# Recognizing a strand and a helical face on an Actinomycetes protein

A tyrosine projects from a helix in an unannotated protein from an Actinomycetes bacterium, among nonpolar side chains and close to a strand whose backbone offers hydrogen bonds. This surface is the target of an 80-residue minibinder. All structures and binding outcomes here come from computation, and none has been measured.

Target sequence: MEAAGGGAIVCMSSIAAQEEFAGPGSFGPMKAAMTAYASNLSQSLAPKGIRVNVVSPGPVFFEGGNWDTIKTHMEAFYDATVAKMPLKRLGQPNEVANAIAFLASPAASLITGANLVIDGGYTKRIKF

Starting binder: HRYRDPDFERQVADDLGYDEVEIVRTDDPDEPRAIILYEGGMPQLVIAPRGVTLDELLDLARYVVEGQFSLAALLERLRQ

Modelled complex:
């Protein structure tokens, strides 16, 4: 048995693992597999005090990213996406990084096996 | 001296199949705090166990990554 003092693992997934997006066809299945694996890993590593969680971003804008390309070449689709988002904007990379940092920190000490959706309300599922 | 060997991090990234790897160290260079795996400029996997050597951290990272790819490959085959 390892004498490790605990720790954290954070996996980045996507809401595309849960819903279809316009875009590359292999992205969603890969992210779904990563999400399922992280859930299993959270159970096997819990005895070692290692928490495992997933962050699932929605649309995130950054220069050179997918949504930058969509804004340039498919502006109507970009505008429709923004219009559907309750917060009326895409996320930013630092907002994803903040969620990752939180889950990795001691402030999340009771959180393991969770999938934290950070999509500005883009998905409309009710979570209890 | 806290400056790292970029060739080593590139080798680790290549071995794990990622674009880039960052190994976050403490003041003790033999006690890393975390490894961060990147794709497309975005962090994809953060592994931050406490109290491990660099070799143990790299072993854990490989274990996690290989499990992800193995499950993904199985799920893709089952879809066909």
């Amino acid at each position: 048995m390892e004498a490790a003092g605990g720790g954290a693992i954070v996996c980045m997934s996507s809401i595309a693992a849960q819903e279809e997006f316009a875009g590359p066809g292999s992205f969603g299945p890969m992210k779904a597999a990563m999400t399922a694996y992280a859930s299993n890993l959270s159970q096997s590593l819990a005895p070692k005090g290692i928490r495992v969680n997933v962050v699932s971003p929605g649309p995130v804008f950054f220069e050179g990213g997918n949504w930058d390309t969509i804004k340039t070449h498919m502006e109507a689709f970009y505008d429709a996406t923004v219009a559907k988002m309750p917060l009326k904007r895409l996320g930013q990379p630092n907002e994803v990084a903040n969620a990752i940092a939180f889950l990795a920190s001691p402030a999340a000490s009771l959180i393991t096996g969770a999938n934290l959706v950070i999509d500005g309300g883009y998905t409309k599922r009710i979570k209890f | 001296h806290r400056y790292r060997d970029p060739d080593f991090e590139r080798q680790v990234a290549d071995d794990l199949g990622y674009d880039e790897v960052e190994i976050v160290r403490t003041d003790d260079p033999d006690e890393p705090r975390a490894i961060i795996l990147y794709e497309g400029g975005m962090p994809q996997l953060v592994i931050a166990p406490r109290g491990v050597t660099l070799d143990e951290l790299l072993d854990l990272a490989r274990y996690v990554v290989e499990g992800q790819f193995s499950l993904a490959a199985l799920l893709e085959r089952l879809r066909q």

The starting binder pairs its third strand with the target's: binder Q44, V46, A48 and R50 form backbone hydrogen bonds with target M12, V10, A8 and G6. Its second helix lies against target A33, M34, A36, L41 and the tyrosine, Y37.

Each candidate adds mutations to the baseline, the best design so far, and is compared with it. Mutations are always in the binder, and the residues they touch are the target's.

## 1. P43F+V46W+Q68F

Binder P43 and V46 both rest on target I100, and Q68 lies against M34 and Y37. Predicted affinity falls sharply, and no reliable binding mode emerges. Three aromatic rings may be more than the interface can hold, although their effects cannot be separated.

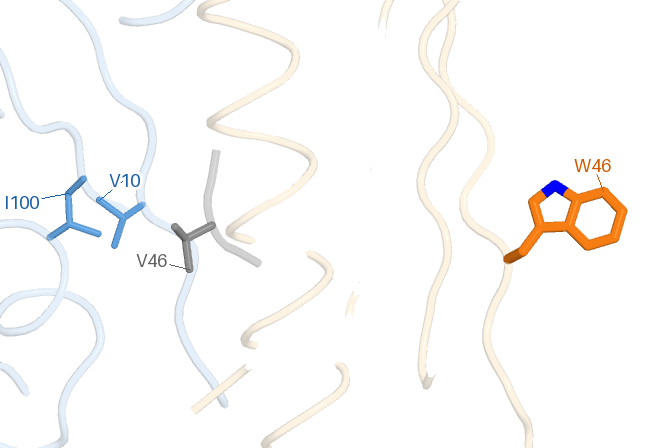
V46W beside target V10 and I100, with the variant laid onto the earlier pose; the old side chain is gray, the new one orange and the target's residues blue. Throughout, dashed lines are the polar contacts of just the one model drawn; the description keeps to bonds found in a majority of the models.

## 2. V64I+G67A+L75W

Along the binder helix, V64 touches target L41, G67 grazes Y37 and L75 meets A33. The predicted effect is negative. Both I64 and A67 lean on Y37, while W75 trades A33 for P29, and binder L71 loses target A36. The added bulk may disturb how the helix sits.

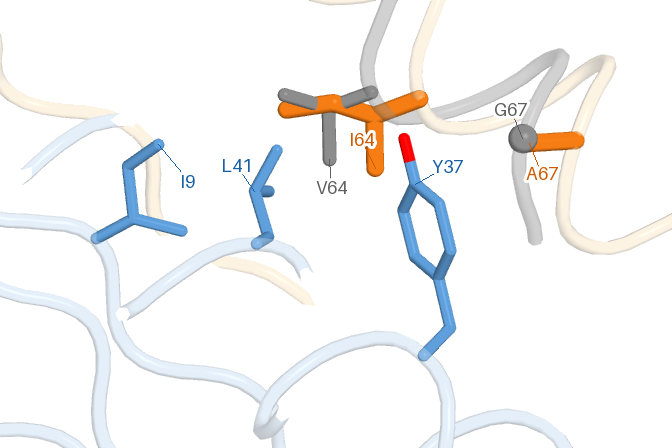
V64I and G67A with target I9, Y37 and L41.

## 3. I47V+Q68M

Binder I47 contacts target I9, and Q68 spans M34 and Y37. This pair is predicted to strengthen binding and becomes the baseline. V47 only brushes the target strand, whereas M68 keeps both of glutamine's partners. Methionine plausibly suits these nonpolar neighbours better than an amide does, though the gain belongs to the pair.

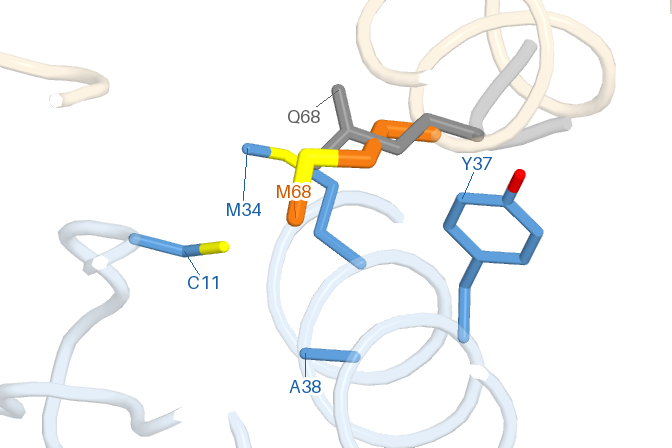
Q68M with target C11, M34, Y37 and A38.

## 4. P43A+L45W+A48F

In the binder strand, P43 touches target I100, L45 touches C11 and A48 hydrogen-bonds to A8. The candidate is predicted to weaken binding greatly, and its placement becomes uncertain. Two large rings could crowd the paired strands, and losing proline may also loosen the binder's backbone.

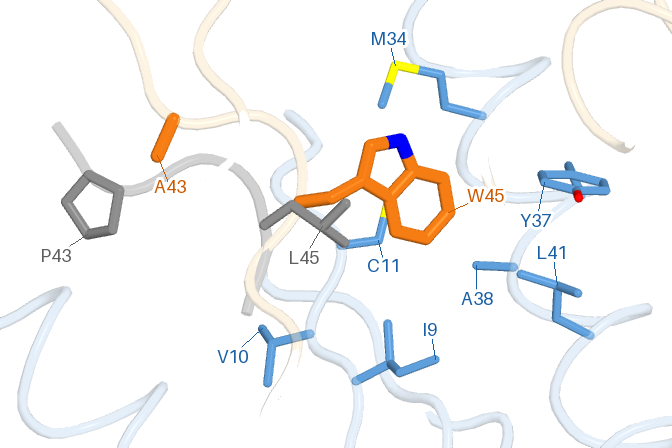
L45W and P43A with target I9, V10, C11, M34, Y37, A38 and L41.

## 5. V47P+L60Q+F69L

Binder V47 lightly touches target A8 and I9, L60 rests on M1, and F69 has no consistent partner. The predicted effect is strongly negative, with no dependable complex. Proline is a likely contributor because it lacks a backbone NH and distorts strands, but L60Q also removes a nonpolar side chain from the interface.

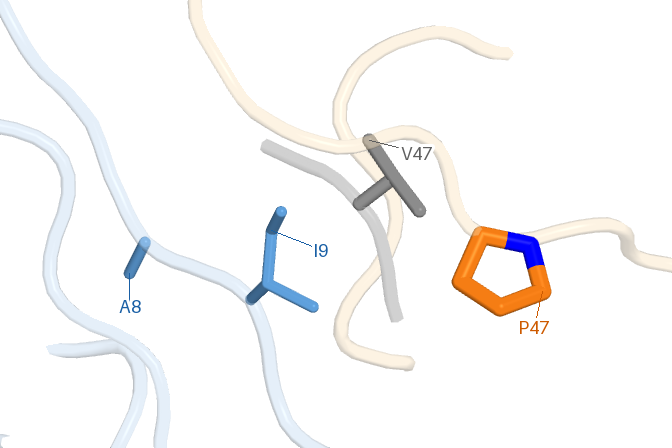
V47P near target A8 and I9, with the variant laid onto the earlier pose.

## 6. F69Q+L71I+L75F

In the current baseline, binder L71 touches target A33, while F69 and L75 make no lasting contact. Predicted affinity rises, and all three mutations are carried forward. I71 reaches A33, M34 and Y37, F75 covers P29 and M30, and Q69 stays clear of the target. Broader nonpolar coverage of the target helix is the likely benefit.

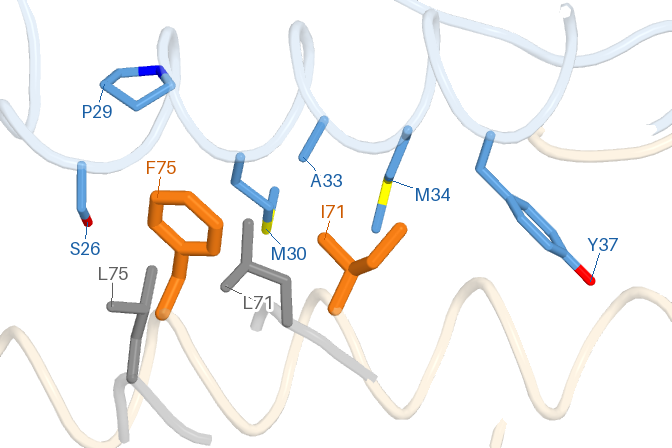
L71I and L75F with target S26, P29, M30, A33, M34 and Y37.

## 7. V64G+I71V

Binder V64 sits against target L41 and hydrogen-bonds through its backbone to Y37, and I71 bridges A33, M34 and Y37. Predicted affinity falls steeply, leaving no trustworthy pose. Both mutations remove carbon from the contact face, and glycine may also destabilize the binder helix.

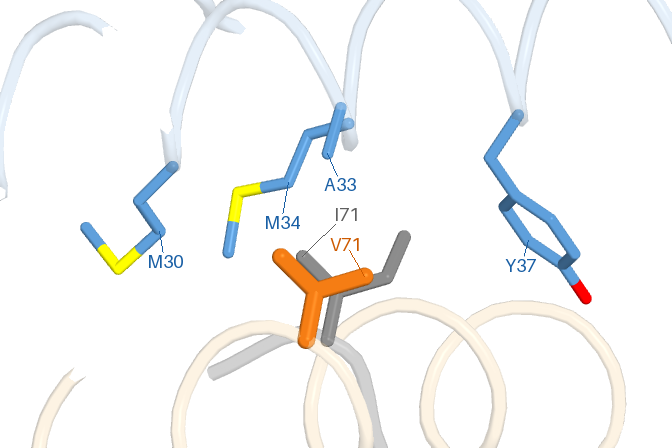
I71V with target M30, A33, M34 and Y37.

## 8. A34E+P49L+M68L

Binder A34 has no regular contact, P49 skims target G6, G7 and A8, and M68 touches C11, M34 and Y37. The predicted effect is positive, making this the new baseline. L49 packs against target A3 and I50, L68 keeps M34 and Y37, and E34 remains off the interface. Replacing proline with leucine may both regularize the strand and add a nonpolar contact, though it is not tested alone.

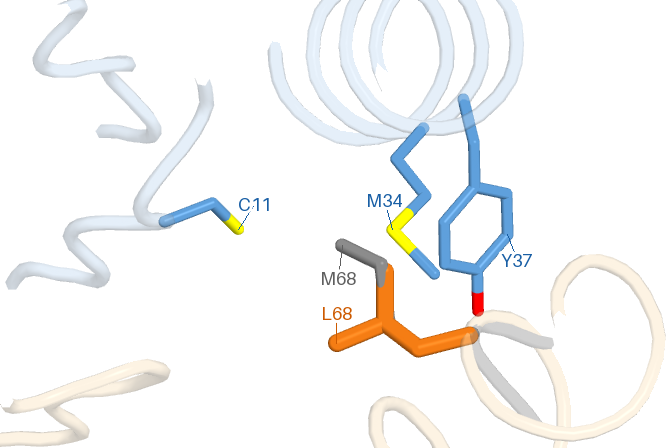
M68L with target C11, M34 and Y37.

## 9. A48V+V65A+L68M

Binder A48 pairs with target A8, V65 has no stable partner, and L68 lies on M34 and Y37. Predicted affinity is essentially unchanged, so the baseline stays. V48 preserves the backbone bond and M68 touches the same two residues, suggesting that both positions tolerate conservative changes.

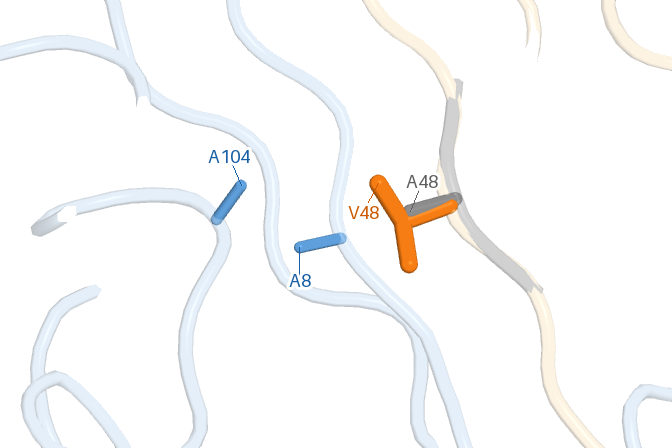
A48V with target A8 and A104.

## 10. R50F+V64Q+R79E

Binder R50 touches target G5 and bonds to the G6 backbone, V64 meets L41, and R79 just reaches S26. These mutations are predicted to weaken binding substantially. F50 retains arginine's contacts, and Q64 and E79 add hydrogen bonds to Y37 and S26. However, binder L45 and L60 lose target C11 and I9. The new bonds may not repay the lost packing and the cost of placing an amide against L41.

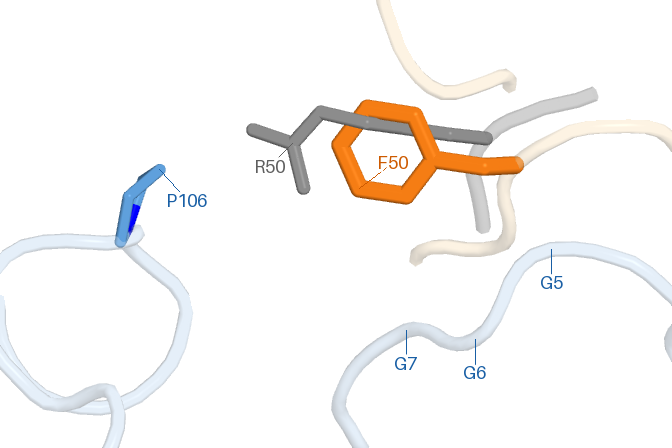
R50F with target G5, G6, G7 and P106.

## 11. E56Q+L68F+I71W

Binder E56 grazes target M1, while L68 and I71 share M34 and Y37, with I71 also on A33. Predicted affinity falls. Q56 loses M1, F68 adds C11, and W71 keeps only Y37. Binder P43, Q44 and L45 also lose packing against the target strand, as though the larger rings push the surfaces out of fit.

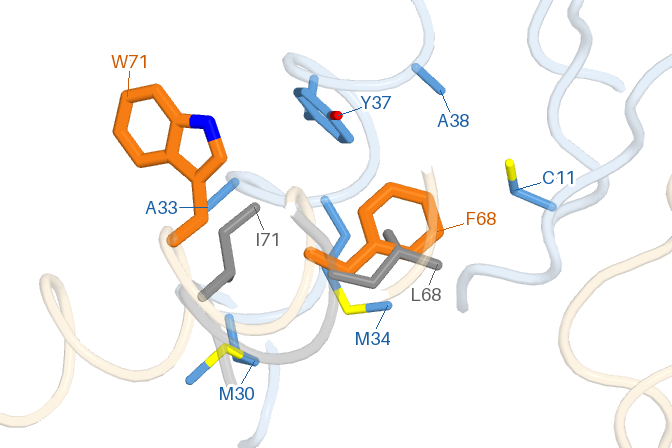
I71W and L68F with target C11, M30, A33, M34, Y37 and A38.

## 12. A48V+L68M

Binder A48 again starts paired with target A8, and L68 against M34 and Y37. The predicted effect is neutral, and the baseline is retained. V48 keeps the backbone bond, while M68 here touches only Y37. The agreement with candidate 9 suggests that V65A made little difference there.

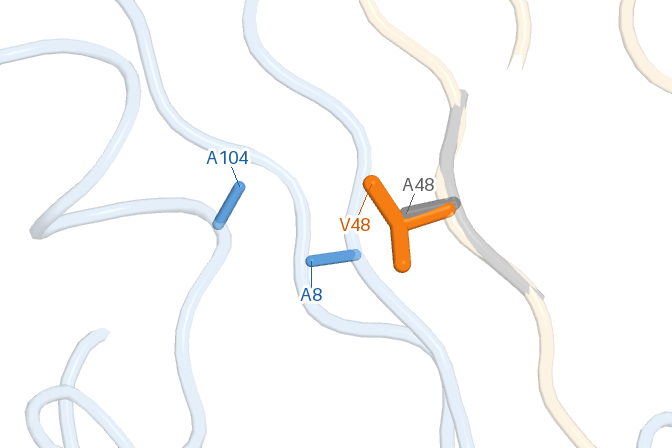
A48V beside target A8 and A104.

## 13. L45E+F75Y

Binder L45 touches target C11, and F75 covers P29, M30 and A33. A large drop in predicted affinity follows. E45 still meets C11, Y75 loses A33, and binder Q44 loses its hydrogen bond to target K31. Burying a carboxylate beside cysteine is probably costly, though the tyrosine's hydroxyl may contribute too.

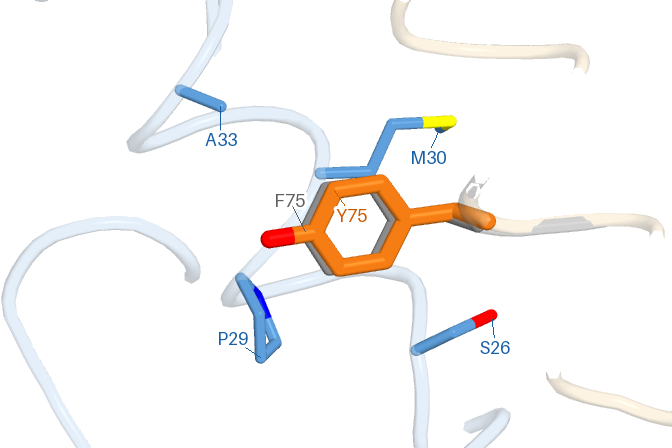
F75Y with target S26, P29, M30 and A33.

## 14. V46I+R50I+F75H

Binder V46 and R50 pair with target V10 and G6, and F75 lies over P29, M30 and A33. The combination is predicted to weaken binding. Both new isoleucines keep the strand pairing and add a contact. H75 hydrogen-bonds to S26 but gives up P29 and A33, and binder Q44 loses its bond to target K31. Polar bonds seem a poor exchange for the phenyl ring's packing.

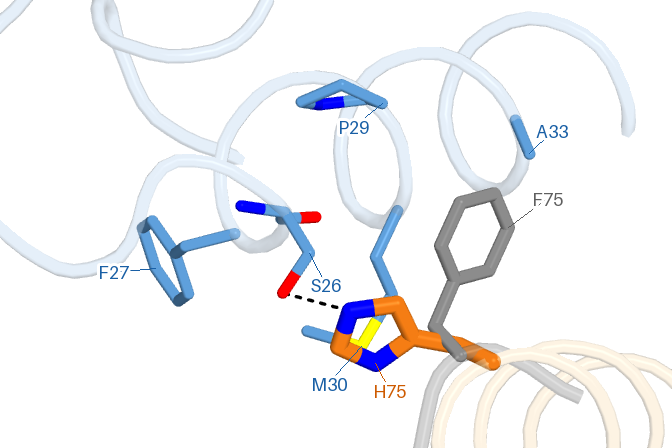
F75H with target S26, F27, P29, M30 and A33.

## 15. M42E+L49A+L68E

Binder M42 touches target V60, F62 and V96, L49 touches A3 and I50, and L68 touches M34 and Y37. The predicted effect is negative. E42 retains only F62, E68 retains only Y37, and A49 loses I50 and scarcely reaches A3. Each mutation reduces nonpolar contact, and two put charge against surfaces that probably cannot compensate for it.

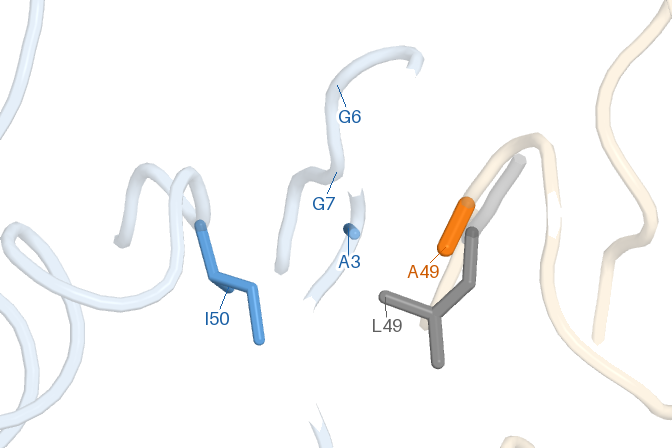
L49A with target A3, G6, G7 and I50.

## 16. E56D+I71Y

Binder E56 brushes target M1, and I71 contacts A33, M34 and Y37. Predicted affinity declines. D56 has no steady partner, Y71 loses M34, and binder P43 and Q44 no longer pack against target M12. As with tryptophan, a large ring at position 71 seems to fit less closely than isoleucine.

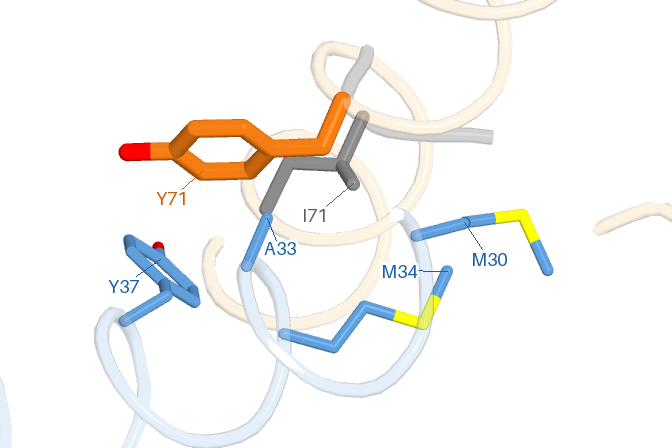
I71Y with target M30, A33, M34 and Y37.

## 17. L49A+F75L

Binder L49 rests on target A3 and I50, and F75 on P29, M30 and A33. The pair is predicted to weaken binding markedly. A49 makes only glancing contact, and L75 holds M30 alone. Shrinking both side chains probably loosens two separate parts of the interface, although the contacts do not explain why the loss exceeds that of candidate 15.

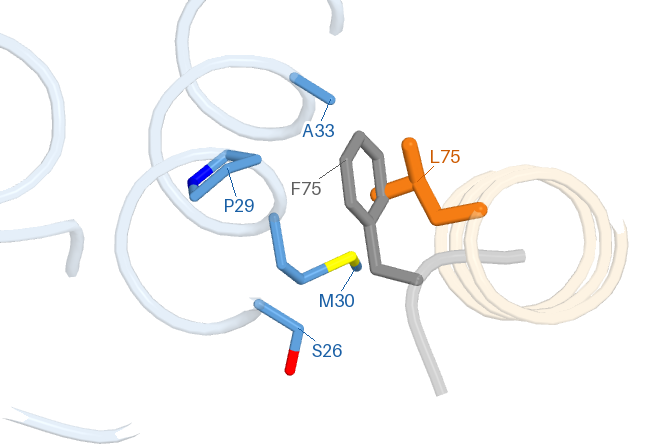
F75L with target S26, P29, M30 and A33.

## 18. D59E+I71V+R79N

Binder D59 and R79 lightly touch target M1 and S26, respectively, while I71 spans A33, M34 and Y37. Here predicted affinity falls. E59 loses M1, N79 hydrogen-bonds to S26, and V71 no longer reaches Y37, suggesting that valine is too short. The complex remains defined, which hints that V64G contributed to the larger loss in candidate 7.

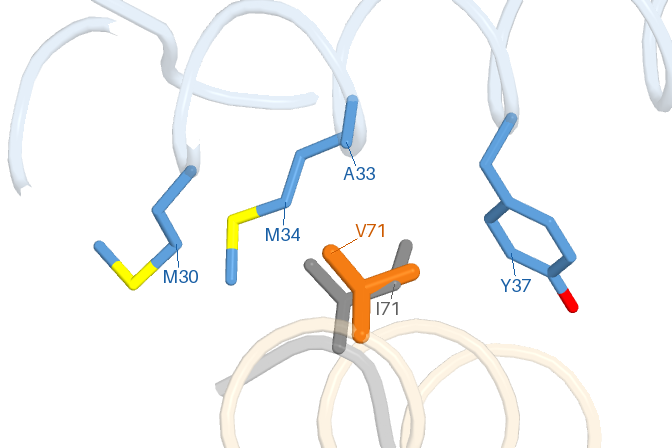
I71V beside target M30, A33, M34 and Y37.

## 19. M42F+F75N

Binder M42 lies against target V60, F62 and V96, and F75 against P29, M30 and A33. The predicted effect is negative. F42 adds M12 and P93, while N75 bonds to S26 but loses P29 and A33. Losing the ring at position 75 may outweigh the wider packing at 42, whose own value remains unresolved.

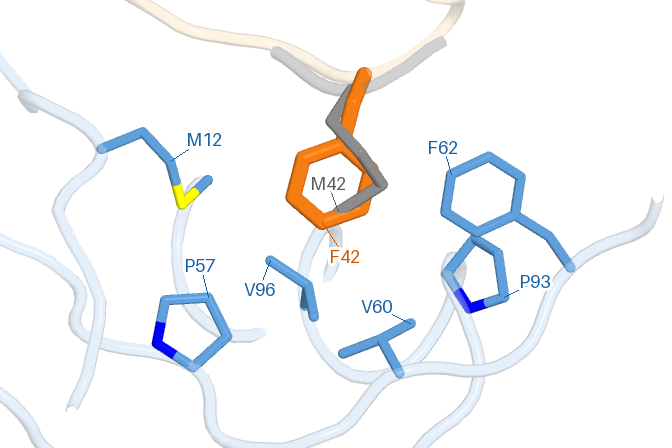
M42F with target M12, P57, V60, F62, P93 and V96.

## What the predictions favor

The best design is candidate 8, which differs from the start by A34E+I47V+P49L+Q68L+F69Q+L71I+L75F. Its predicted affinity is far higher, and its interface is modelled with confidence.

Final binder: HRYRDPDFERQVADDLGYDEVEIVRTDDPDEPREIILYEGGMPQLVVALRGVTLDELLDLARYVVEGLQSIAALFERLRQ

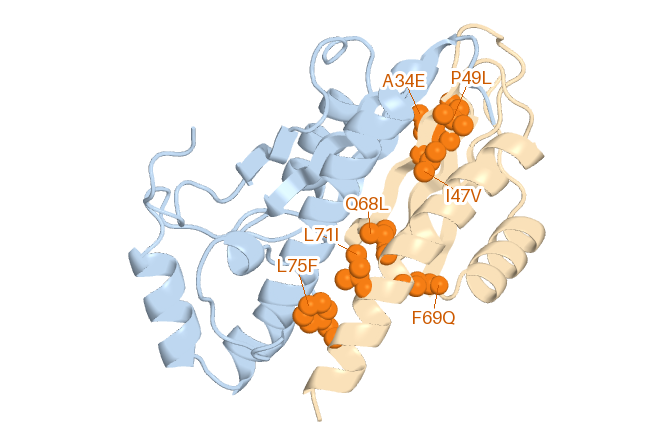
The final complex, with the target pale blue, the binder pale orange and side chains that differ from the start as orange spheres.

The predictions favor a binder strand whose positions 44, 46, 48 and 50 pair with the target backbone, supported by nonpolar side chains of moderate size. Binder M42 covers target V60, F62 and V96, P43 and V46 meet I100, L45 meets C11, and L49 reaches A3 and I50. Position 48 accepts alanine or valine.

On the binder helix, they favor valine at 64 against target L41, leucine or methionine at 68 against M34 and Y37, isoleucine at 71 across A33, M34 and Y37, and phenylalanine at 75 over P29, M30 and A33.

They disfavor large rings crowded into the middle of the strand or at 68 and 71, proline at 47, charge at 42, 45 or 68, and smaller side chains at 49, 64, 71 or 75. No candidate that adds a hydrogen bond to target S26 improves predicted binding. Because the mutations come in groups, these preferences are inferences, but together they point to intact strand pairing and closely fitted nonpolar packing around target Y37.